Designing a nanobody against an Xcc1710-like domain

The target is an Xcc1710-like domain-containing protein from a Pseudomonadota bacterium.

Target sequence: MKLHEHIQRHMNLVSRYGPAGIEVNGMNHARPLILAPGFIHADWIAGPEQLTPESLAPLWPLDPRVVLVGATGVAVAGLKSLRSFLATRQVALEVMDLGAACRTYNVLAQEERQVVALLFPS

Starting nanobody, numbered sequentially along the chain: DVQLVESGGGLVQPGGSLRLSCAASGDISGVIIQGWYRQAPGKQRELVATIRGDGITHYADSVKGRFTISRDNAKNTVYLQMNSLRPEDTAVYYCNAAIDLTPDEMELYWGQGTLVTVSS

Co-folded model of the target and the binder:
Amino acid sequence: MKLHEHIQRHMNLVSRYGPAGIEVNGMNHARPLILAPGFIHADWIAGPEQLTPESLAPLWPLDPRVVLVGATGVAVAGLKSLRSFLATRQVALEVMDLGAACRTYNVLAQEERQVVALLFPS
Amino acid sequence: DVQLVESGGGLVQPGGSLRLSCAASGDISGVIIQGWYRQAPGKQRELVATIRGDGITHYADSVKGRFTISRDNAKNTVYLQMNSLRPEDTAVYYCNAAIDLTPDEMELYWGQGTLVTVSS
Repeated sequence: MKLHEHIQRHMNLVSRYGPAGIEVNGMNHARPLILAPGFIHADWIAGPEQLTPESLAPLWPLDPRVVLVGATGVAVAGLKSLRSFLATRQVALEVMDLGAACRTYNVLAQEERQVVALLFPS
Repeated sequence: DVQLVESGGGLVQPGGSLRLSCAASGDISGVIIQGWYRQAPGKQRELVATIRGDGITHYADSVKGRFTISRDNAKNTVYLQMNSLRPEDTAVYYCNAAIDLTPDEMELYWGQGTLVTVSS
């Protein structure tokens, strides 16, 4: 396993988003990803309708206080159950379109908040 | 195109003050948040201060009470007033800006950096 992460760790910020996807660390992501200041996980679930407590397993080591869900045209019904689940862990869930999520993530990350963004590009 | 240019760096004695400027060219009407970061040799770049488009500020704990970020919208310039400087503030200081280009596009811009050296 890589042990250099503490030496080379940089705050992950969205450097660009647009029709081609979301750019972080010089890499464009056109598929769903989990994004946090010190963590990025791509090739995850196919869309927000597949969000479950099980699909969020990668988040728990990150100790998030706020989770952002960013997707275009979000089907909200499944997210109400997820919001209740996250509330039992004292984690706020915010749902917004993809652009808003990227902007909000950058603001919260740069303010040193414990934020995780779940981003679903079109 | 947006371009950010830092200025105001230099050599200063401990306890002194310095004011950095980050001048932006191009259309920055969509600015979301601007910030100052610093990178000392052999260390990773770290947050110093940010200012949102609506003026709300945030400071890293290591600089609270000594540094002040501000913005002059007429000059498209963000400032970092650095007071009570210490040797550990020595670093290259970078500004950045996250800017909405369109409702569906955003880009984060970085300046080239300005060196601040705090030494007796």

Every structure here, and every gain, loss or tie in binding, is computed rather than measured.

1. Problem: How do glutamine in place of Glu107 and phenylalanine in place of Tyr109, both in the nanobody's CDR3, affect binding? Solution: Predicted binding improves, and the pair becomes the template, the design that the next swap builds on. Residue 107 rests against the target's Arg16 before and after, while 109 has no lasting contact either way. The contacts don't explain the gain.

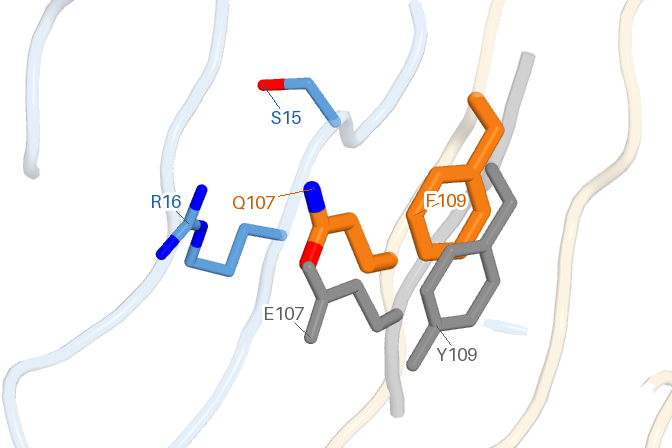
Gln107 and Phe109 near the target's Ser15 and Arg16, with old side chains gray, new ones orange and target residues blue. These views use one predicted model apiece and draw its polar contacts as dashes; the text goes by what most predictions agree on, which may be fewer bonds.

2. Problem: With isoleucine in place of Met106 in CDR3, does the nanobody bind less well than the template? Solution: Yes, far less well by prediction, so methionine stays. Met106 lies against the target's Val14 and Tyr17 and makes a backbone hydrogen bond with Tyr17. The variant has no reliable docked position. Isoleucine branches close to the backbone and may crowd that pairing.

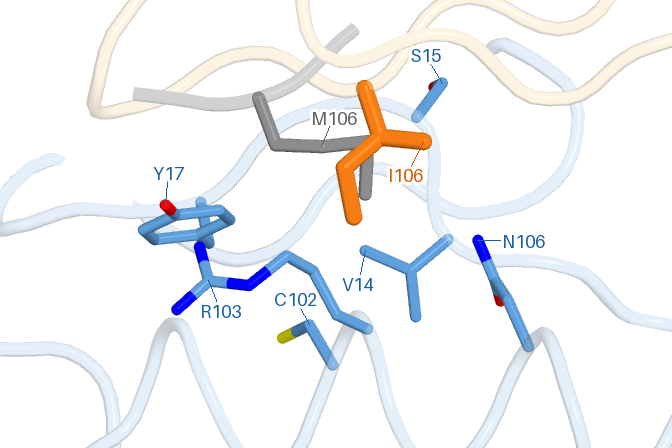
Isoleucine at 106, with the target's Val14, Tyr17, Cys102 and Arg103.

3. Problem: Does serine in place of Pro103 in CDR3 raise, lower or preserve binding? Solution: It roughly preserves predicted binding, and the template stands. Proline only grazes the target's Tyr17 and Arg103, and serine grazes just Arg103, so little seems to be at stake.

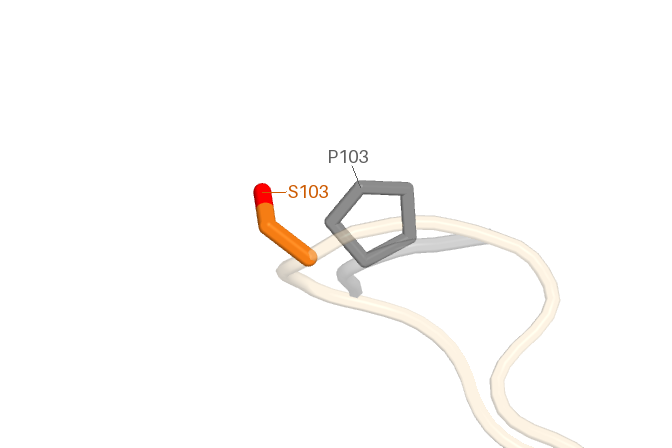
Serine at 103, with no target residue close enough to draw.

4. Problem: Would ordering asparagine in place of His58 in CDR2 give me a better binder? Solution: No, the prediction is a much worse one, and histidine stays. Both side chains touch the target's Glu111 and hydrogen-bond to its backbone, but only histidine also touches and hydrogen-bonds to Glu112. Asparagine is probably too short to serve both glutamates.

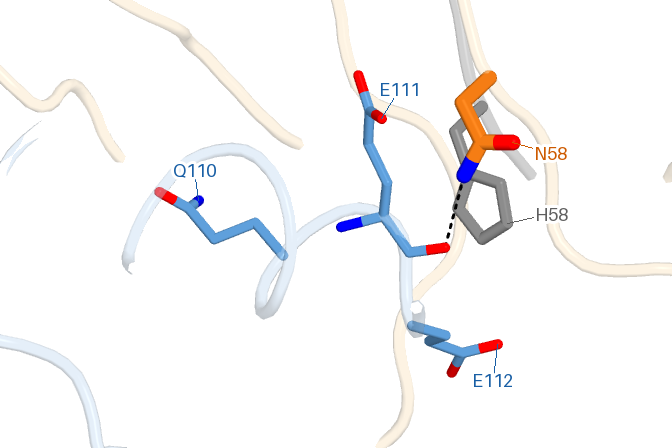
Asparagine at 58 beside the target's Gln110, Glu111 and Glu112.

5. Problem: What is the effect of glutamine in place of Ile33 in CDR1, together with isoleucine in place of Asp104 in CDR3? Solution: Predicted binding suffers, and neither is kept. Gln33 retains isoleucine's contacts with the target's Val107 and Gln110 and adds a hydrogen bond to Gln110. Residue 104 brushes the target's Tyr17 and Gly18, and now Pro19 too. The extra contacts bring no net benefit, and neither swap can be blamed alone.

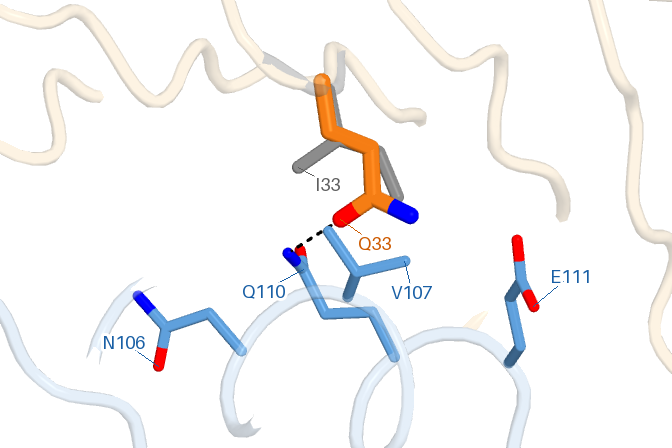
Glutamine at 33 with the target's Val107 and Gln110.

6. Problem: Do methionine in place of Ile56 in CDR2 and phenylalanine in place of Leu108 in CDR3 weaken binding? Solution: Yes, predicted binding falls sharply, and both are dropped. Ile56 hardly reaches the target's Glu111, whereas Leu108 nestles against the target's Leu13 and Ser15 and pairs backbones with Ser15. The variant cannot be placed with confidence. Crowding at 108 is plausible, but untested alone.

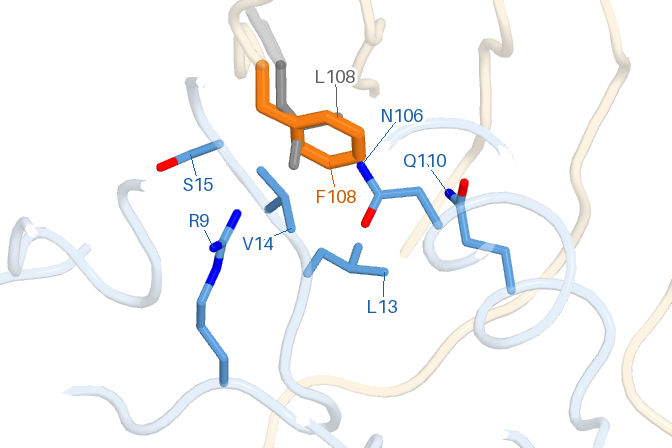
Phenylalanine at 108 with the target's Leu13, Val14 and Ser15.

7. Problem: Does phenylalanine in place of Met106 in CDR3 raise, lower or preserve binding? Solution: It raises predicted binding and joins the template. Phe106 keeps methionine's contacts with the target's Val14 and Tyr17, backbone hydrogen bond included, and also meets Cys102 and Arg103 on the target's helix. A flat, hydrophobic ring may fill the space between strand and helix more snugly.

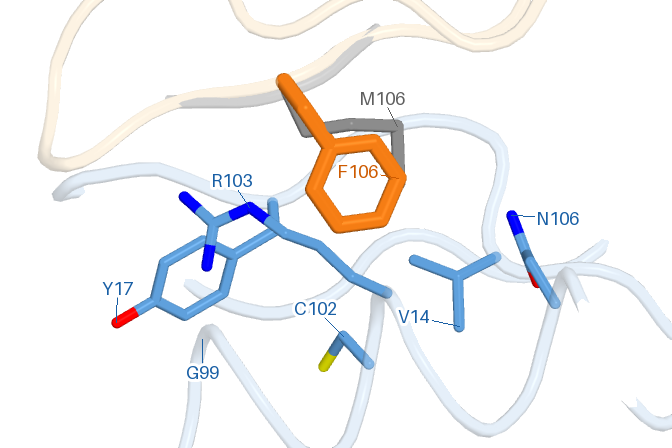
Phenylalanine at 106 among the target's Val14, Tyr17, Cys102 and Arg103.

8. Problem: Would threonine in place of Ile33 in CDR1 give me a better binder? Solution: No, an equivalent one is predicted, so isoleucine stays. Threonine still touches the target's Val107, but trades packing against Gln110 for a hydrogen bond to it, apparently an even exchange. Elsewhere, the nanobody's Glu105 gains a salt bridge to the target's Arg16.

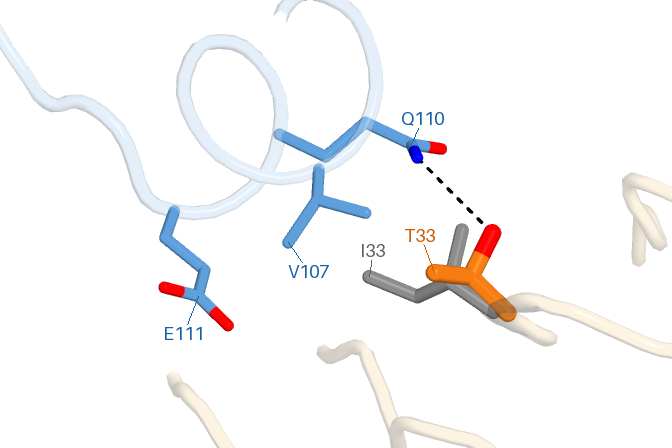
Threonine at 33 near the target's Val107, Gln110 and Glu111.

9. Problem: How does leucine in place of Ala98 in CDR3 affect binding? Solution: Predicted binding improves, and Leu98 enters the template. Alanine makes no lasting contact, while the longer leucine reaches Asn106 on the target's helix, probably filling a gap. The nanobody's Gln107 also regains contact with the target's Arg16.

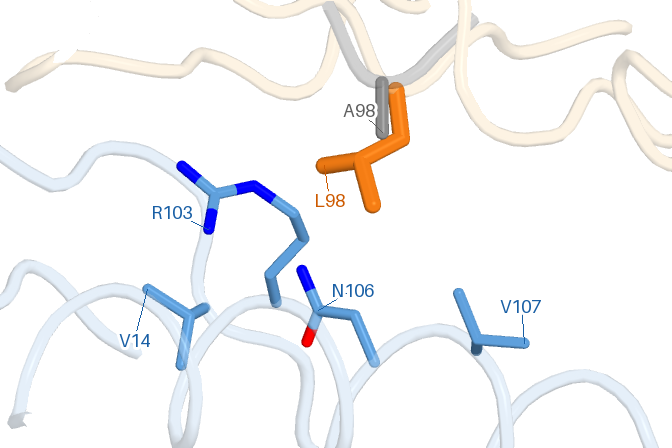
Leucine at 98 with the target's Val14, Arg103, Asn106 and Val107.

10. Problem: With Leu98 present, does threonine in place of Ile33 bind less well than the template? Solution: No, about as well by prediction, and it is not adopted. Threonine gives up isoleucine's packing on the target's Val107 and Gln110, and its hydrogen bond to Gln110 may compensate.

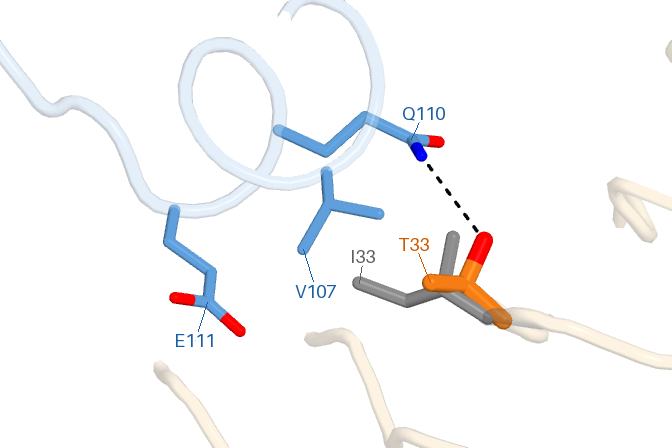
Threonine at 33 with the target's Val107 and Gln110.

11. Problem: Does asparagine in place of Asp104 in CDR3 raise, lower or preserve binding? Solution: Predicted binding is essentially preserved, and aspartate remains. Both merely skim the target's Tyr17 and Gly18, so the negative charge seems dispensable.

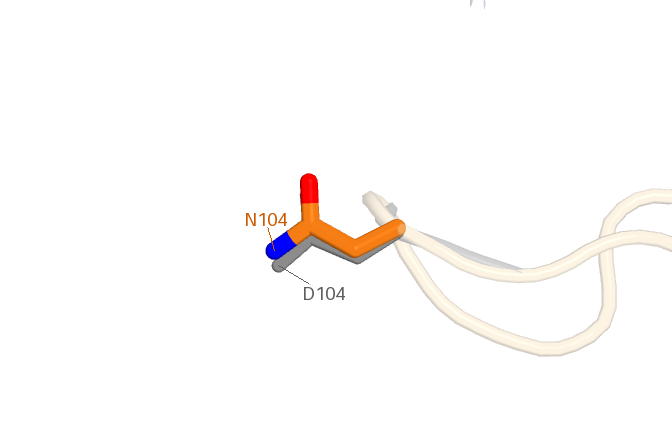
Asparagine at 104, with no target residue within drawing range.

12. Problem: Would combining threonine in place of Ile33 with asparagine in place of Asp104 give me a better binder? Solution: No, the prediction is a tie, and the template is unchanged. Thr33 again exchanges packing for a hydrogen bond to the target's Gln110, and Asn104 stays at the fringe.

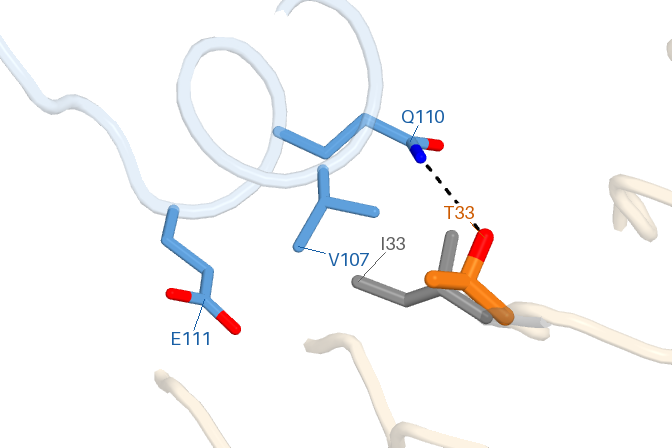
Threonine at 33 beside the target's Val107, Gln110 and Glu111.

13. Problem: What is the effect of serine in place of Thr102 in CDR3? Solution: Predicted binding is about the same, and threonine stays. Neither holds a contact with the target, which probably explains why the lost methyl group goes unnoticed.

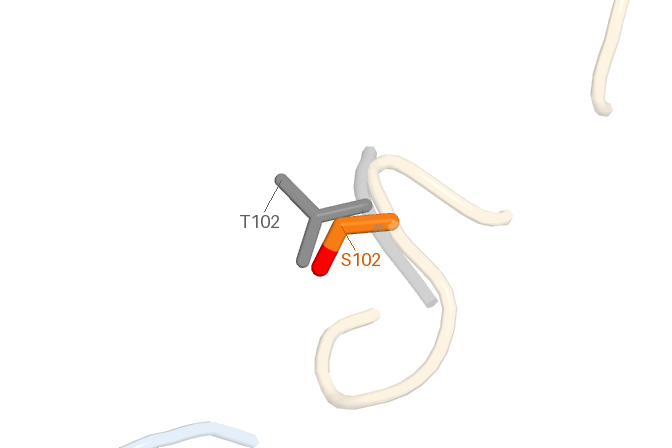
Serine at 102, with no target residue near enough to show.

14. Problem: With tryptophan in place of Ile33 in CDR1 and aspartate in place of Phe106 in CDR3, does the nanobody bind less well? Solution: Yes, far less well by prediction, so both are discarded. No trustworthy complex emerges. Aspartate would put a charge where the ring meets the target's Val14, Tyr17, Cys102 and Arg103, and tryptophan may be too bulky beside Val107 and Gln110. Either or both could be responsible.

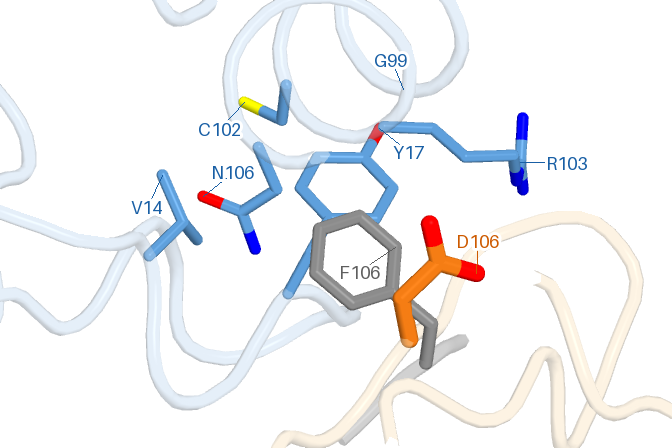
Aspartate at 106, laid onto the earlier design's pose, with the target's Val14, Tyr17, Cys102 and Arg103.

15. Problem: Does tryptophan in place of Glu105 in CDR3 raise, lower or preserve binding? Solution: It lowers predicted binding, and glutamate stays. Tryptophan adds the target's Gly18 to the existing Pro19 contact, but the nanobody's Gln107 loses touch with the target's Arg16. The large ring may disturb the loop, and it removes a negative charge near that arginine.

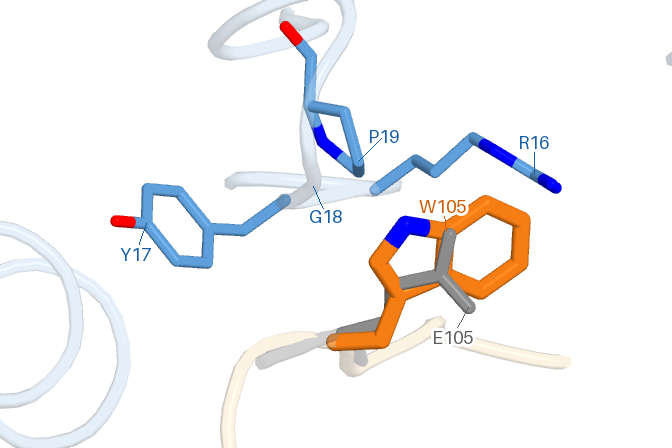
Tryptophan at 105 with the target's Arg16, Gly18 and Pro19.

16. Problem: Would tyrosine in place of Phe109 in CDR3 give me a better binder? Solution: No, a comparable one is predicted, and phenylalanine stays. Neither ring engages the target steadily. This reversal suggests that Gln107 supplied the gain in round 1, although the template has changed since.

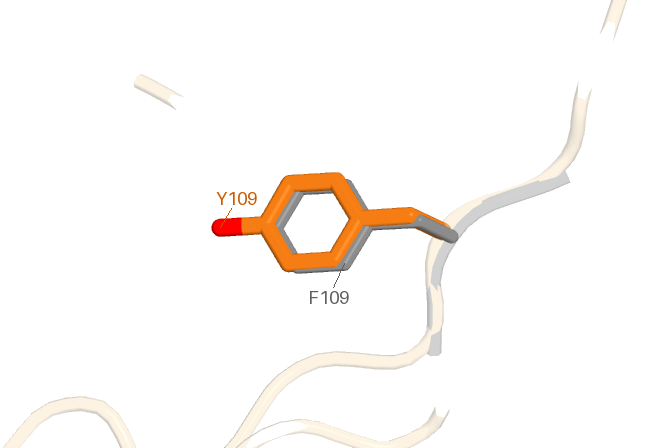
Tyrosine at 109, with no target residue close enough to draw.

17. Problem: How do valine in place of Ile33 in CDR1 and methionine in place of Phe106 in CDR3 affect binding? Solution: Predicted binding suffers, and the template stands. Valine keeps the target's Val107 but loses Gln110. Methionine here touches the same target residues as phenylalanine, so any advantage of the ring may lie in closeness of fit. The loss agrees with round 7, but valine could contribute.

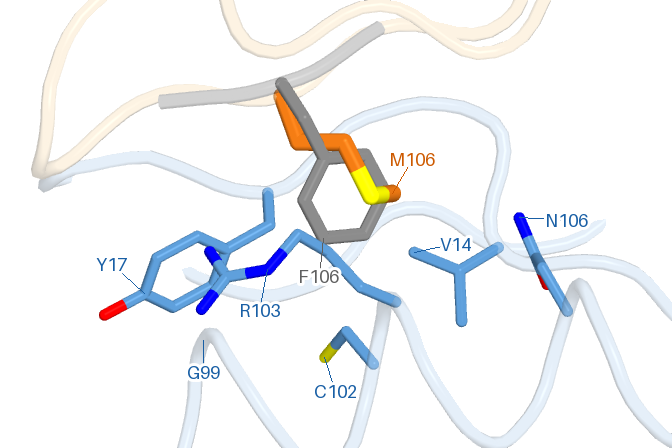
Methionine at 106 among the target's Val14, Tyr17, Cys102 and Arg103.

The best design is the template from round 9, carrying Leu98, Phe106, Gln107 and Phe109. It is predicted to bind far better than the start, with a confidently modelled interface.

Final sequence: DVQLVESGGGLVQPGGSLRLSCAASGDISGVIIQGWYRQAPGKQRELVATIRGDGITHYADSVKGRFTISRDNAKNTVYLQMNSLRPEDTAVYYCNALIDLTPDEFQLFWGQGTLVTVSS

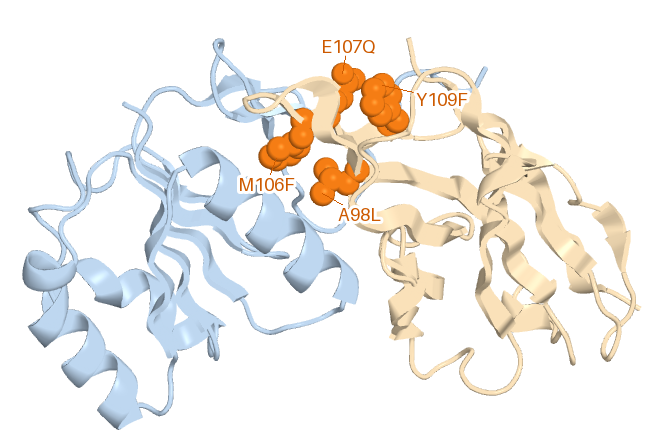
The final complex, with the target pale blue, the nanobody pale orange and the changed side chains as orange spheres.

What does this target want? The predictions favor a CDR3 that pairs backbones with the target's Ser15 and Tyr17 through the nanobody's Leu108 and Phe106. Between those sits Gln107, hydrogen-bonded to the target's Arg16. Position 106 does best with an aromatic ring, and leucine at 98 extends the packing to the target's helix.

The polar anchors are the nanobody's His58, spanning the target's Glu111 and Glu112, and two salt bridges that no round tests: the nanobody's Arg52 to Glu111 and its Asp100 to the target's Arg103. Nanobody position 33 accepts isoleucine or threonine, and 102, 103, 104 and 109 tolerate the modest swaps tried singly.

The predictions argue against isoleucine at 106, asparagine at 58 and tryptophan at 105. A charge at 106 and extra bulk at 33 or 108 also look risky, though each appears only alongside another swap.